The binder covered a largely nonpolar helical face of an NlpC/P60 family protein from Microbacteriaceae, along with neighboring loops and strands and a cluster of arginines at one edge. Every structure and binding outcome here was a computer prediction, not a measurement.

Target sequence: MALQLFSTDRPAARAAIVATALSYLGTPYVLGGASHSGIDCSGLTMVAYAAAGVSLAHYVPTQDAAGTPISAAAARPGDLVVFDDEDHVGIYMGNGQVLHAPTEGRDVELDSLSTWSGIAYHFTRLI

Starting design, an 82-residue minibinder: SIEDEIEEAIREYLSDYTGYELRLILFIANLGGNRYYVIAAVLVSPYDDDDPSSYETYVYWFLYRDGELTFLGEEEEEEEEQ

Structure prediction before any mutation:
Amino acid sequence: MALQLFSTDRPAARAAIVATALSYLGTPYVLGGASHSGIDCSGLTMVAYAAAGVSLAHYVPTQDAAGTPISAAAARPGDLVVFDDEDHVGIYMGNGQVLHAPTEGRDVELDSLSTWSGIAYHFTRLI
Amino acid sequence: SIEDEIEEAIREYLSDYTGYELRLILFIANLGGNRYYVIAAVLVSPYDDDDPSSYETYVYWFLYRDGELTFLGEEEEEEEEQ
Repeated sequence: MALQLFSTDRPAARAAIVATALSYLGTPYVLGGASHSGIDCSGLTMVAYAAAGVSLAHYVPTQDAAGTPISAAAARPGDLVVFDDEDHVGIYMGNGQVLHAPTEGRDVELDSLSTWSGIAYHFTRLI
Repeated sequence: SIEDEIEEAIREYLSDYTGYELRLILFIANLGGNRYYVIAAVLVSPYDDDDPSSYETYVYWFLYRDGELTFLGEEEEEEEEQ
């Protein structure tokens, strides 16, 4: 049981975001989805951030615009990883890893950013 | 249990630091392949003076695999100004 002392602090909120996102591991990708029955990339970030009381639009460009650019060196678990021209998004998990809902026919998975060679991505901090 | 193993590993990790103490594990996720994603609350006494009002809380993030911890990050809790 989490301590009541963490209810409004950034570290507790960030922990809640990551823990909620991890509860979706193995959930099938469904375009427009935002539930354990099926979820898409911005749906995953949306439901995770809702656990910390942060309401995100179900749309990657709006999520990206709501935050602050963060360098790779400063990125922390919970920050967004935004791929290409805002075509895809995941949640940074530390150590070069991203949790995301990848595409039709696959499930929410933990992936290494090193497998995204040739695809630009950046980090965006919402809290 | 795996929880006990992870706690002991965290305490060993923190043993190199004065004034750091594991308070509780906030979250453990089983990632498969004997891997676990771990979020822990750590109390820190910045002055090592036994004054509980001076303690700060940090959140530590780890990956645990086959008896070994990998540090993923730490964040100090920020308090609002009074």

The binder presented a four-stranded sheet. Its F27, A29, Y37, I39 and W61 covered the target helix bearing A15, V18, A19 and L22, while its E75 and E78 formed salt bridges with target R14 and R10, respectively. This was the first working design, and each mutant was made from, and compared with, the working design of the time.

Predicted affinity class for W61→D/E77→V/E78→R: compromised. No reliable pose emerged. Binder W61, on strand 3, had rested against target R14, A15, V18 and P77, a surface that a small, charged aspartate would cover poorly. In the binder's tail, E77 had touched target F6 and P11, and E78→R put a positive charge where there had been a salt bridge to target R10. Any of these could have contributed.

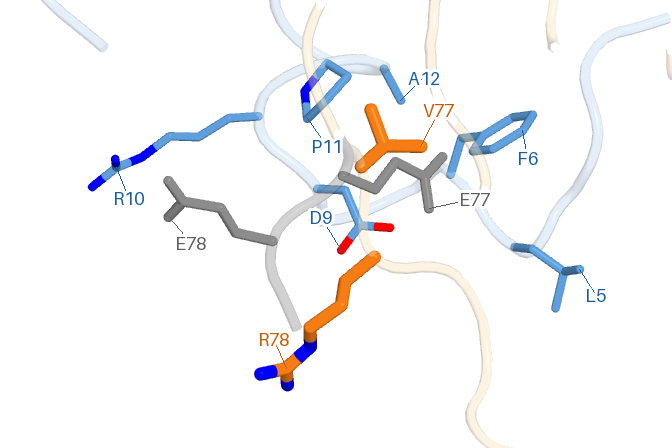
E77→V/E78→R laid onto the earlier pose near target F6, R10 and P11, with old side chains gray, new ones orange and target residues blue. The close-ups each come from a single predicted structure, whose polar contacts are dashed; some don't hold up in repeat predictions, and the text doesn't count them.

V59→A/E77→D vs. the working design (predicted binding): advantage to the mutant. On binder strand 3, the smaller A59 lay against target F6, whereas valine had met P11. Binder D77 traded glutamate's contacts with target F6 and P11 for packing and a hydrogen bond with S7. The shorter side chains may have accommodated this target loop better. Both were carried forward.

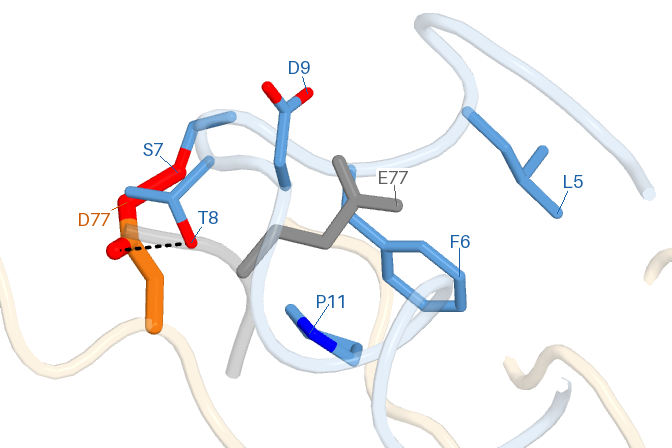
E77→D beside target F6, S7 and P11.

Looked at I39→K/A59→M. Predicted call: greatly reduced binding. The complex could not be placed with confidence. Binder I39, on strand 2, had sat on target A15, where lysine would probably bury a charge against nonpolar surface. Methionine also added bulk where binder A59 had met target F6.

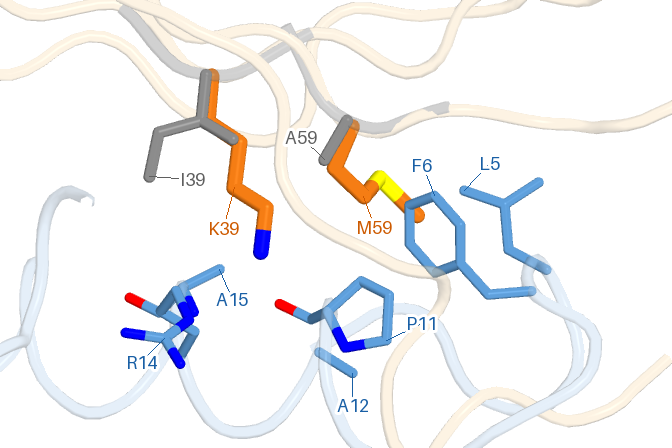
I39→K/A59→M laid onto the earlier pose near target F6, P11 and A15.

The binder with L24→R/E74→R was a weaker predicted hit than the working design. On its first strand, L24 had packed against target L5, but arginine found no lasting partner. Binder position 74 only grazed target R76 with either side chain. The binder's R23 also lost target L5, and its T57 and A59 lost F6, suggesting a looser hold on the target's N-terminal stretch.

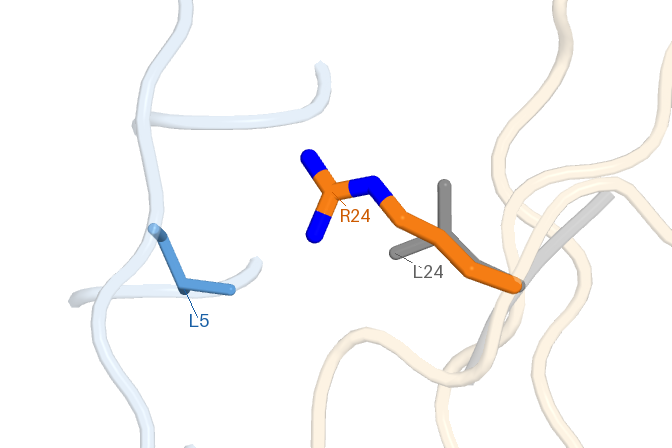
L24→R beside target L5.

In terms of predicted binding, L26→F/L31→A/E74→D was a long step backward, leaving no dependable pose. Binder L26, on strand 1, had contacted target L5 and F6, and a rigid ring may have fitted there less well. Binder L31 had only brushed target L22, L25 and L110, and binder E74 had only brushed R76, so their contacts offered little explanation.

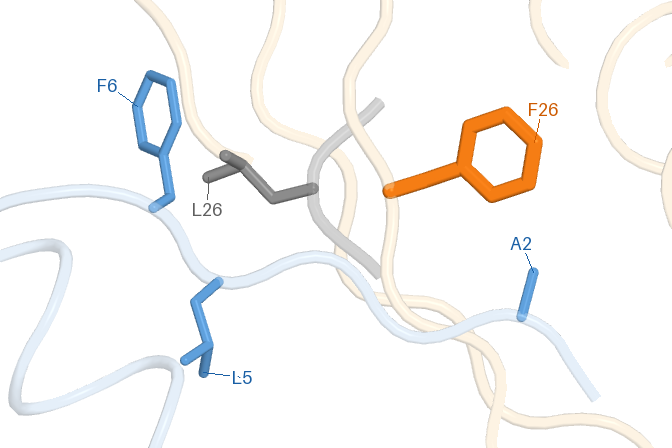
L26→F near target A2, L5 and F6.

Predicted affinity class for F27→Y/E75→K/E79→D: severely compromised. The docking became uncertain. Binder E75, on strand 4, had packed against target P11 and R76 and paired with R14, so lysine would likely face repulsion from the arginines. Tyrosine added a hydroxyl where binder F27 had covered nonpolar target A19 and L22. Binder E79 had scarcely reached target T8.

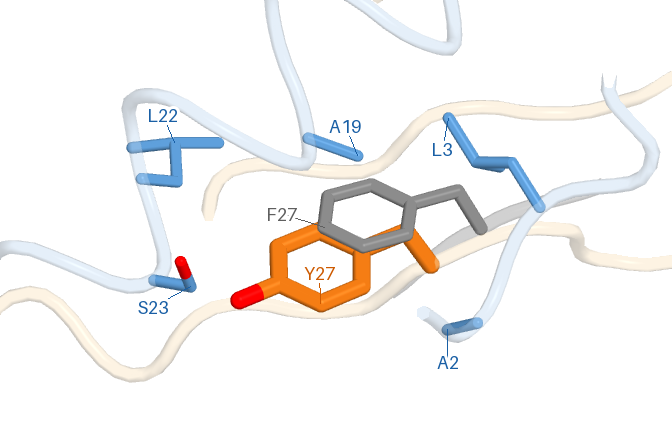
F27→Y near target A19, L22 and S23.

A41→S/E75→A vs. the working design (predicted binding): a large advantage to the working design. The mutant had no trustworthy pose. Alanine at binder position 75 could not bridge to target R14, so removing the acid may have been costly even without reversing its charge. However, serine also added polarity on binder strand 2, where A41 had met target L5.

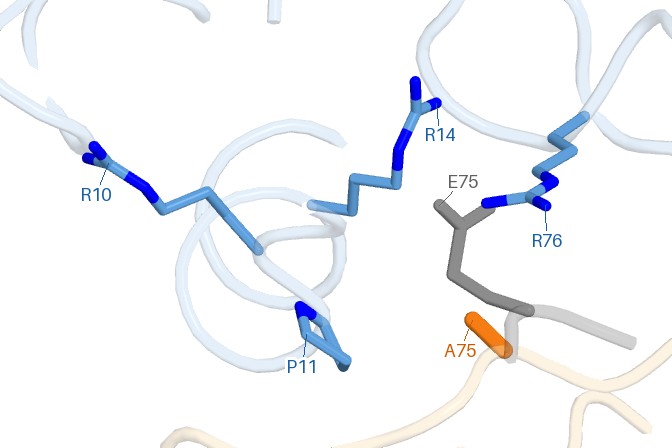
E75→A near target R10, P11, R14 and R76.

Looked at L24→F/L72→S. Predicted call: much weaker binding, with no settled arrangement. Binder L24 had lain against target L5, and binder L72, on strand 4, against target N95. Serine offered little surface to replace that leucine, while phenylalanine changed the shape presented to L5. Their effects could not be separated.

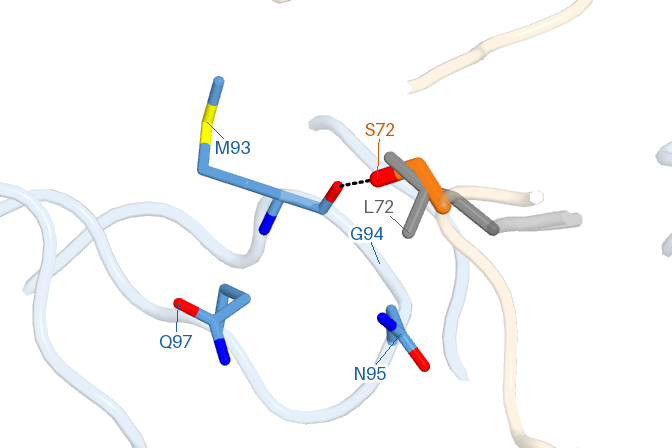
L72→S near target G94, N95 and Q97.

The binder with E75→A/E79→Y came out as a far weaker predicted hit, again without a credible pose. Its E79 had made only a glancing contact with target T8, which left the loss of binder E75's salt bridge to target R14 as the likelier cause. An effect of the new tyrosine could not be excluded.

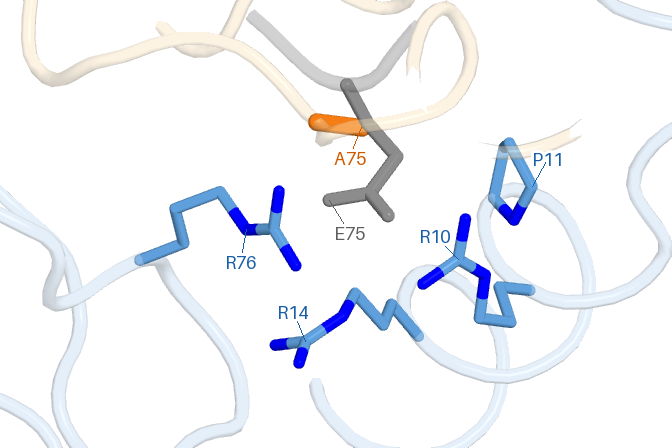
E75→A beside target R14, with R10, P11 and R76 nearby.

For predicted binding, L31→V/L72→R was a major setback, and the pose was unresolved. Arginine replaced the binder leucine that had packed on target N95, and a flexible, charged chain may have made a poor cover for that loop. Valine shortened binder position 31, at the fringe of target L22, L25 and L110.

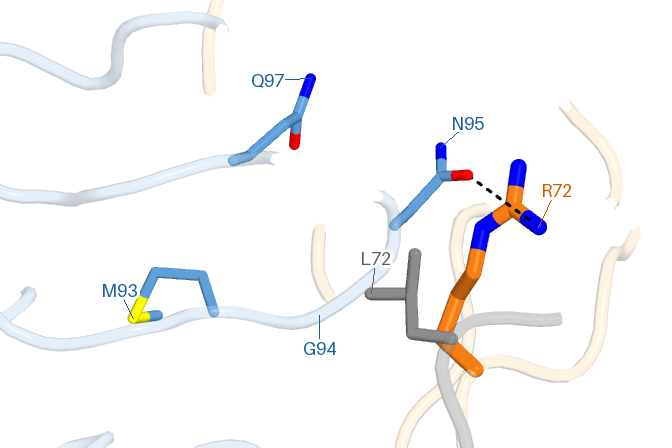
L72→R near target G94, N95 and Q97.

Predicted affinity class for Y37→F/E75→I: heavily compromised. No convincing complex was obtained. Binder Y37, on strand 2, had packed against target V18, L22 and M93 and hydrogen-bonded to the M93 backbone. Phenylalanine kept the ring but lacked the hydroxyl, and isoleucine at binder position 75 could not pair with target R14. Either polar interaction might have been decisive.

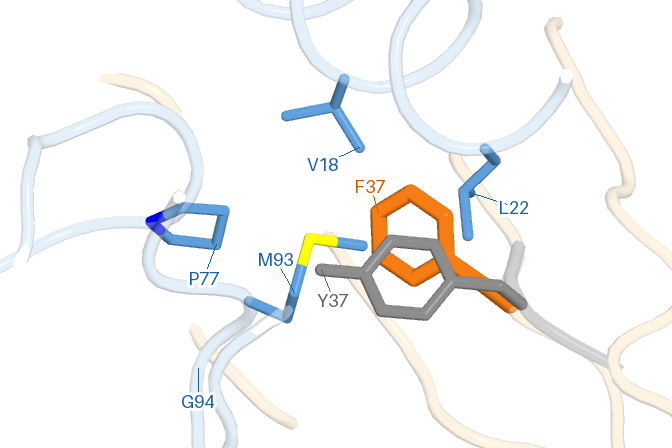
Y37→F laid onto the earlier pose near target V18, L22 and M93.

F27→W/E74→R vs. the working design (predicted binding): the working design led by a wide margin. The mutant's placement was doubtful. Tryptophan may have been too large for the spot where binder F27 met target A19 and L22. Arginine at binder position 74 also brought a positive charge near target R76, though the glutamate had hardly touched it.

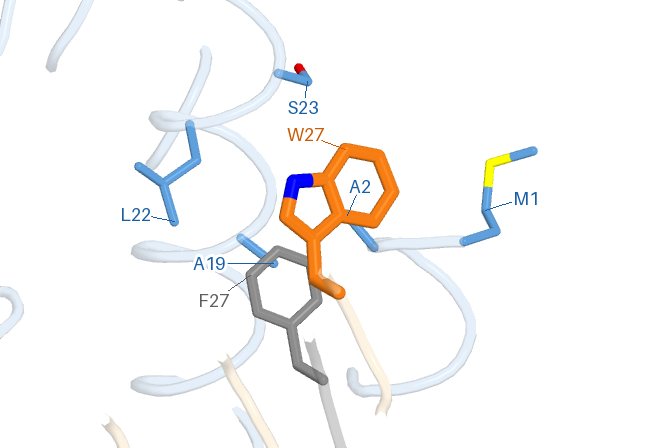
F27→W near target A19, L22 and S23.

Looked at F27→Y/L31→Y. Predicted call: sharply reduced binding, and no pose to rely on. Both substitutions enlarged side chains on binder strand 1, with position 27 facing target A19 and L22 and position 31 at the margin of L22, L25 and L110. Crowding or a poorly placed hydroxyl was plausible, but neither tyrosine was tested alone.

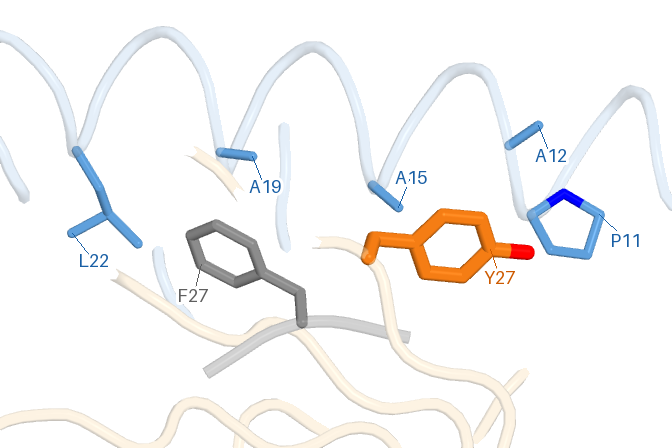
F27→Y near target A15, A19 and L22.

With T57→V/E78→W, the binder was predicted to be a weaker hit than the working design. Its T57, on strand 3, had contacted target L5 and F6, whereas valine held no consistent contact. Binder W78 reached target F6 but gave up the salt bridge to R10. The pose moved, the binder's R23 and L24 lost target L5, and its A59 lost F6. The new aromatic contact apparently did not compensate.

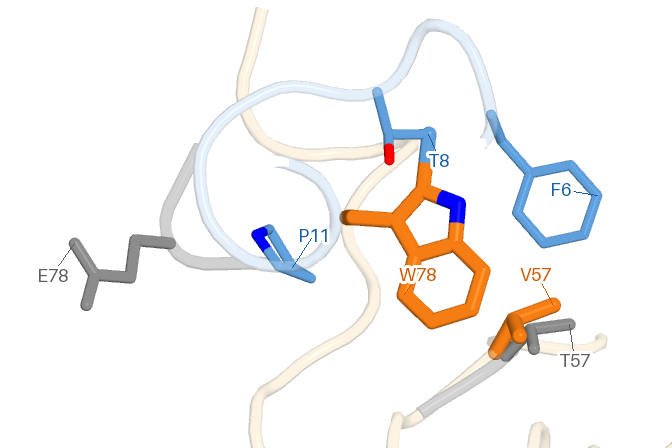
T57→V/E78→W near target F6, T8 and P11, with the old binder laid onto the new pose.

In terms of predicted binding, W61→F/L72→Y was a large improvement over the working design. Binder F61 retained tryptophan's contacts with target R14, A15, V18 and P77 using a smaller ring. Binder Y72 spread across target G94, N95 and Q97, where leucine had reached only N95. A broad ring plausibly suited this shallow patch better than serine or arginine had.

Elsewhere, binder I39 moved from target A15 to V18 and A19, binder E75 gained target A12, and the binder's R23 and L24 released target L5. Both substitutions joined the working design, with the credit undivided.

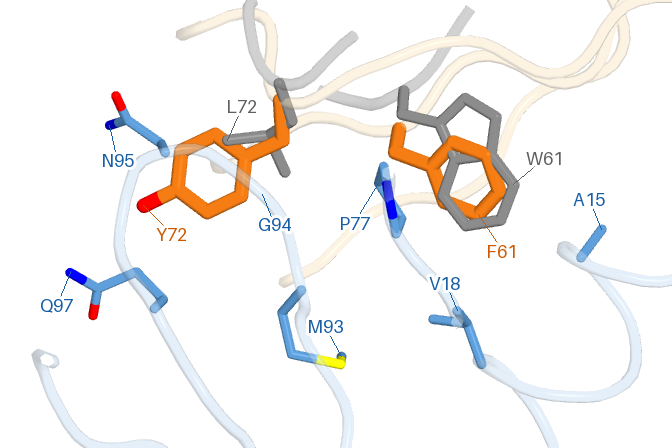
W61→F/L72→Y against target A15, V18, P77, G94, N95 and Q97.

Predicted affinity class for F27→V/D77→E: essentially unaltered. Binder V27 kept target A19 but lost L22, while binder E77 formed a salt bridge with target R10 in place of aspartate's faint contact with T8. As the pose shifted, binder I39 regained target A15, and the binder's L26, T57 and A59 lost F6. Gains and losses may have cancelled, and neither substitution was kept.

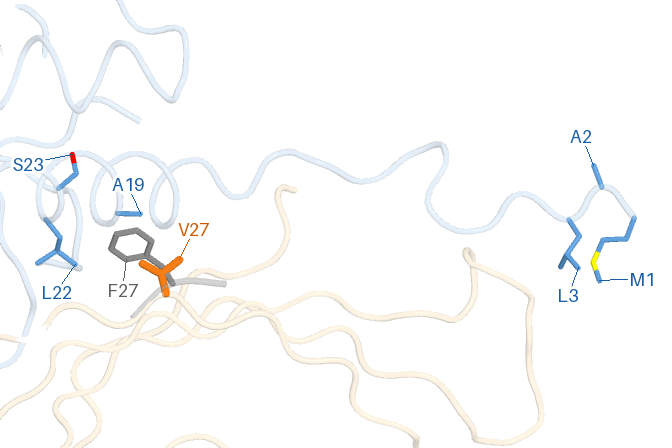
F27→V near target A19, L22 and S23.

A41→L/T57→L/E74→V vs. the working design (predicted binding): the mutant came out ahead. Its own new contacts were light. Binder position 41 went from grazing target F6 to grazing A15, position 57 exchanged packing on F6 for a slight touch of P11 and A12, and position 74 still just reached R76.

The pose changed too. The binder's L26 and I39 gained target A15 and its F27 gained S23, while its Y37 lost V18, A59 lost F6 and E75 lost A12. The benefit may have come from reseating the sheet on the helix. All three substitutions were carried forward.

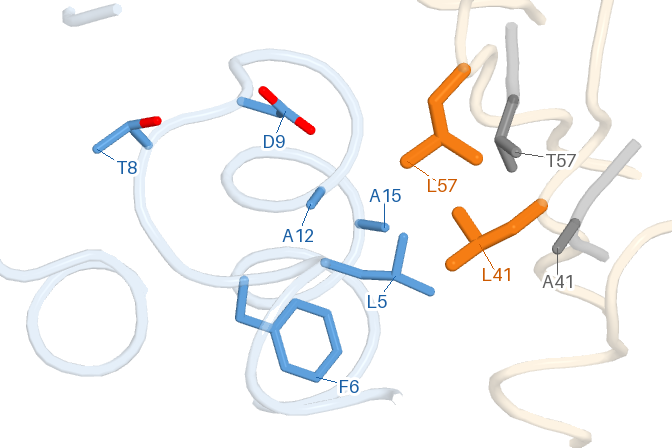
A41→L/T57→L near target F6, A12 and A15.

Looked at D77→E/E78→I. Predicted call: no real change in binding. Binder D77 had packed against target P11, but glutamate found no stable partner, and binder position 78 only skimmed target R10 before and after. In a shifted pose, the binder's L31, Y37 and E75 gained target L25, V18 and A12, respectively, while its L26 and I39 lost A15 and its F27 lost S23. The exchange appeared even, and the working design stood.

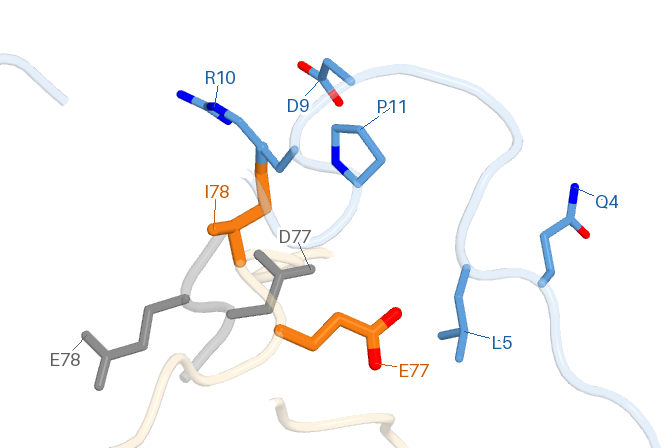
D77→E/E78→I near target D9, R10 and P11.

The binder with S45→I/E81→Q was a stronger predicted hit than the working design. Neither its strand 2 position 45 nor its tail position 81 held a persistent target contact, before or after, so direct contacts did not explain the gain. The binder's Y37, L41 and L57 picked up packing on target V18, A15 and P11, respectively, while its L26 lost A15 and F27 lost S23. Isoleucine favors strands and might have steadied the sheet. Both substitutions were kept.

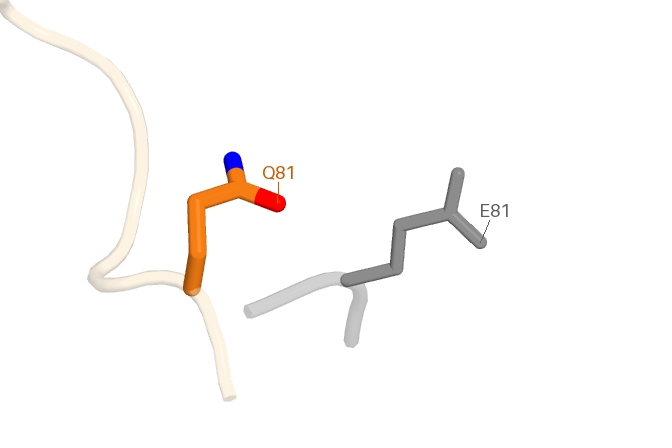
E81→Q, with the old binder laid onto the new pose and no target residue close enough to draw.

That mutant was the best design overall, with a confidently modelled interface and far better predicted binding than the start. It carried A41→L/S45→I/T57→L/V59→A/W61→F/L72→Y/E74→V/E77→D/E81→Q.

Final design: SIEDEIEEAIREYLSDYTGYELRLILFIANLGGNRYYVIALVLVIPYDDDDPSSYELYAYFFLYRDGELTFYGVEEDEEEQQ

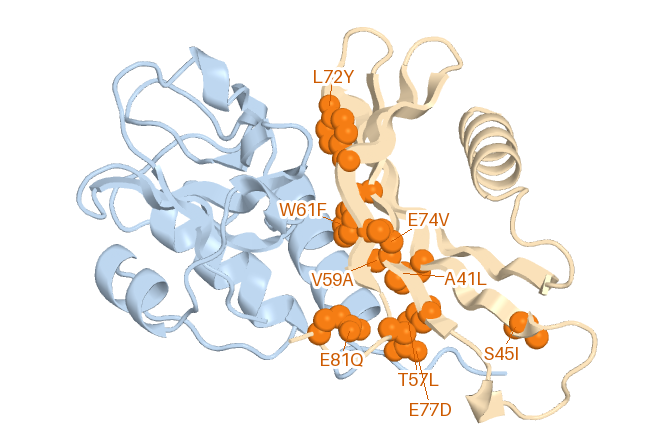
The whole final complex, with the target pale blue, the binder pale orange and side chains that differ from the start as orange spheres.

For this target, the predictions favored a nonpolar sheet over the helix: the binder's F27, A29, I39 and L41 covering target A15, V18, A19 and L22, and its F61 spanning R14, A15, V18 and P77. A leucine at binder position 57 and a small alanine at 59 suited the region around target P11. Tyrosines held one flank, with binder Y37 hydrogen-bonded to the target M93 backbone and binder Y72 across G94, N95 and Q97. Binder position 75 favored glutamate, which finally bridged target R10, R14 and R76; every mutant lacking it fared far worse. The binder's tail was more negotiable, and its D77 ended near the like charge of target D9.

The predictions disfavored mutants with a charge at binder position 39 or 61, a ring larger than phenylalanine at 27, serine or arginine at 72, arginine at 74, or a replacement for L24 or L31. Because substitutions always came in groups, each of these preferences remained an inference.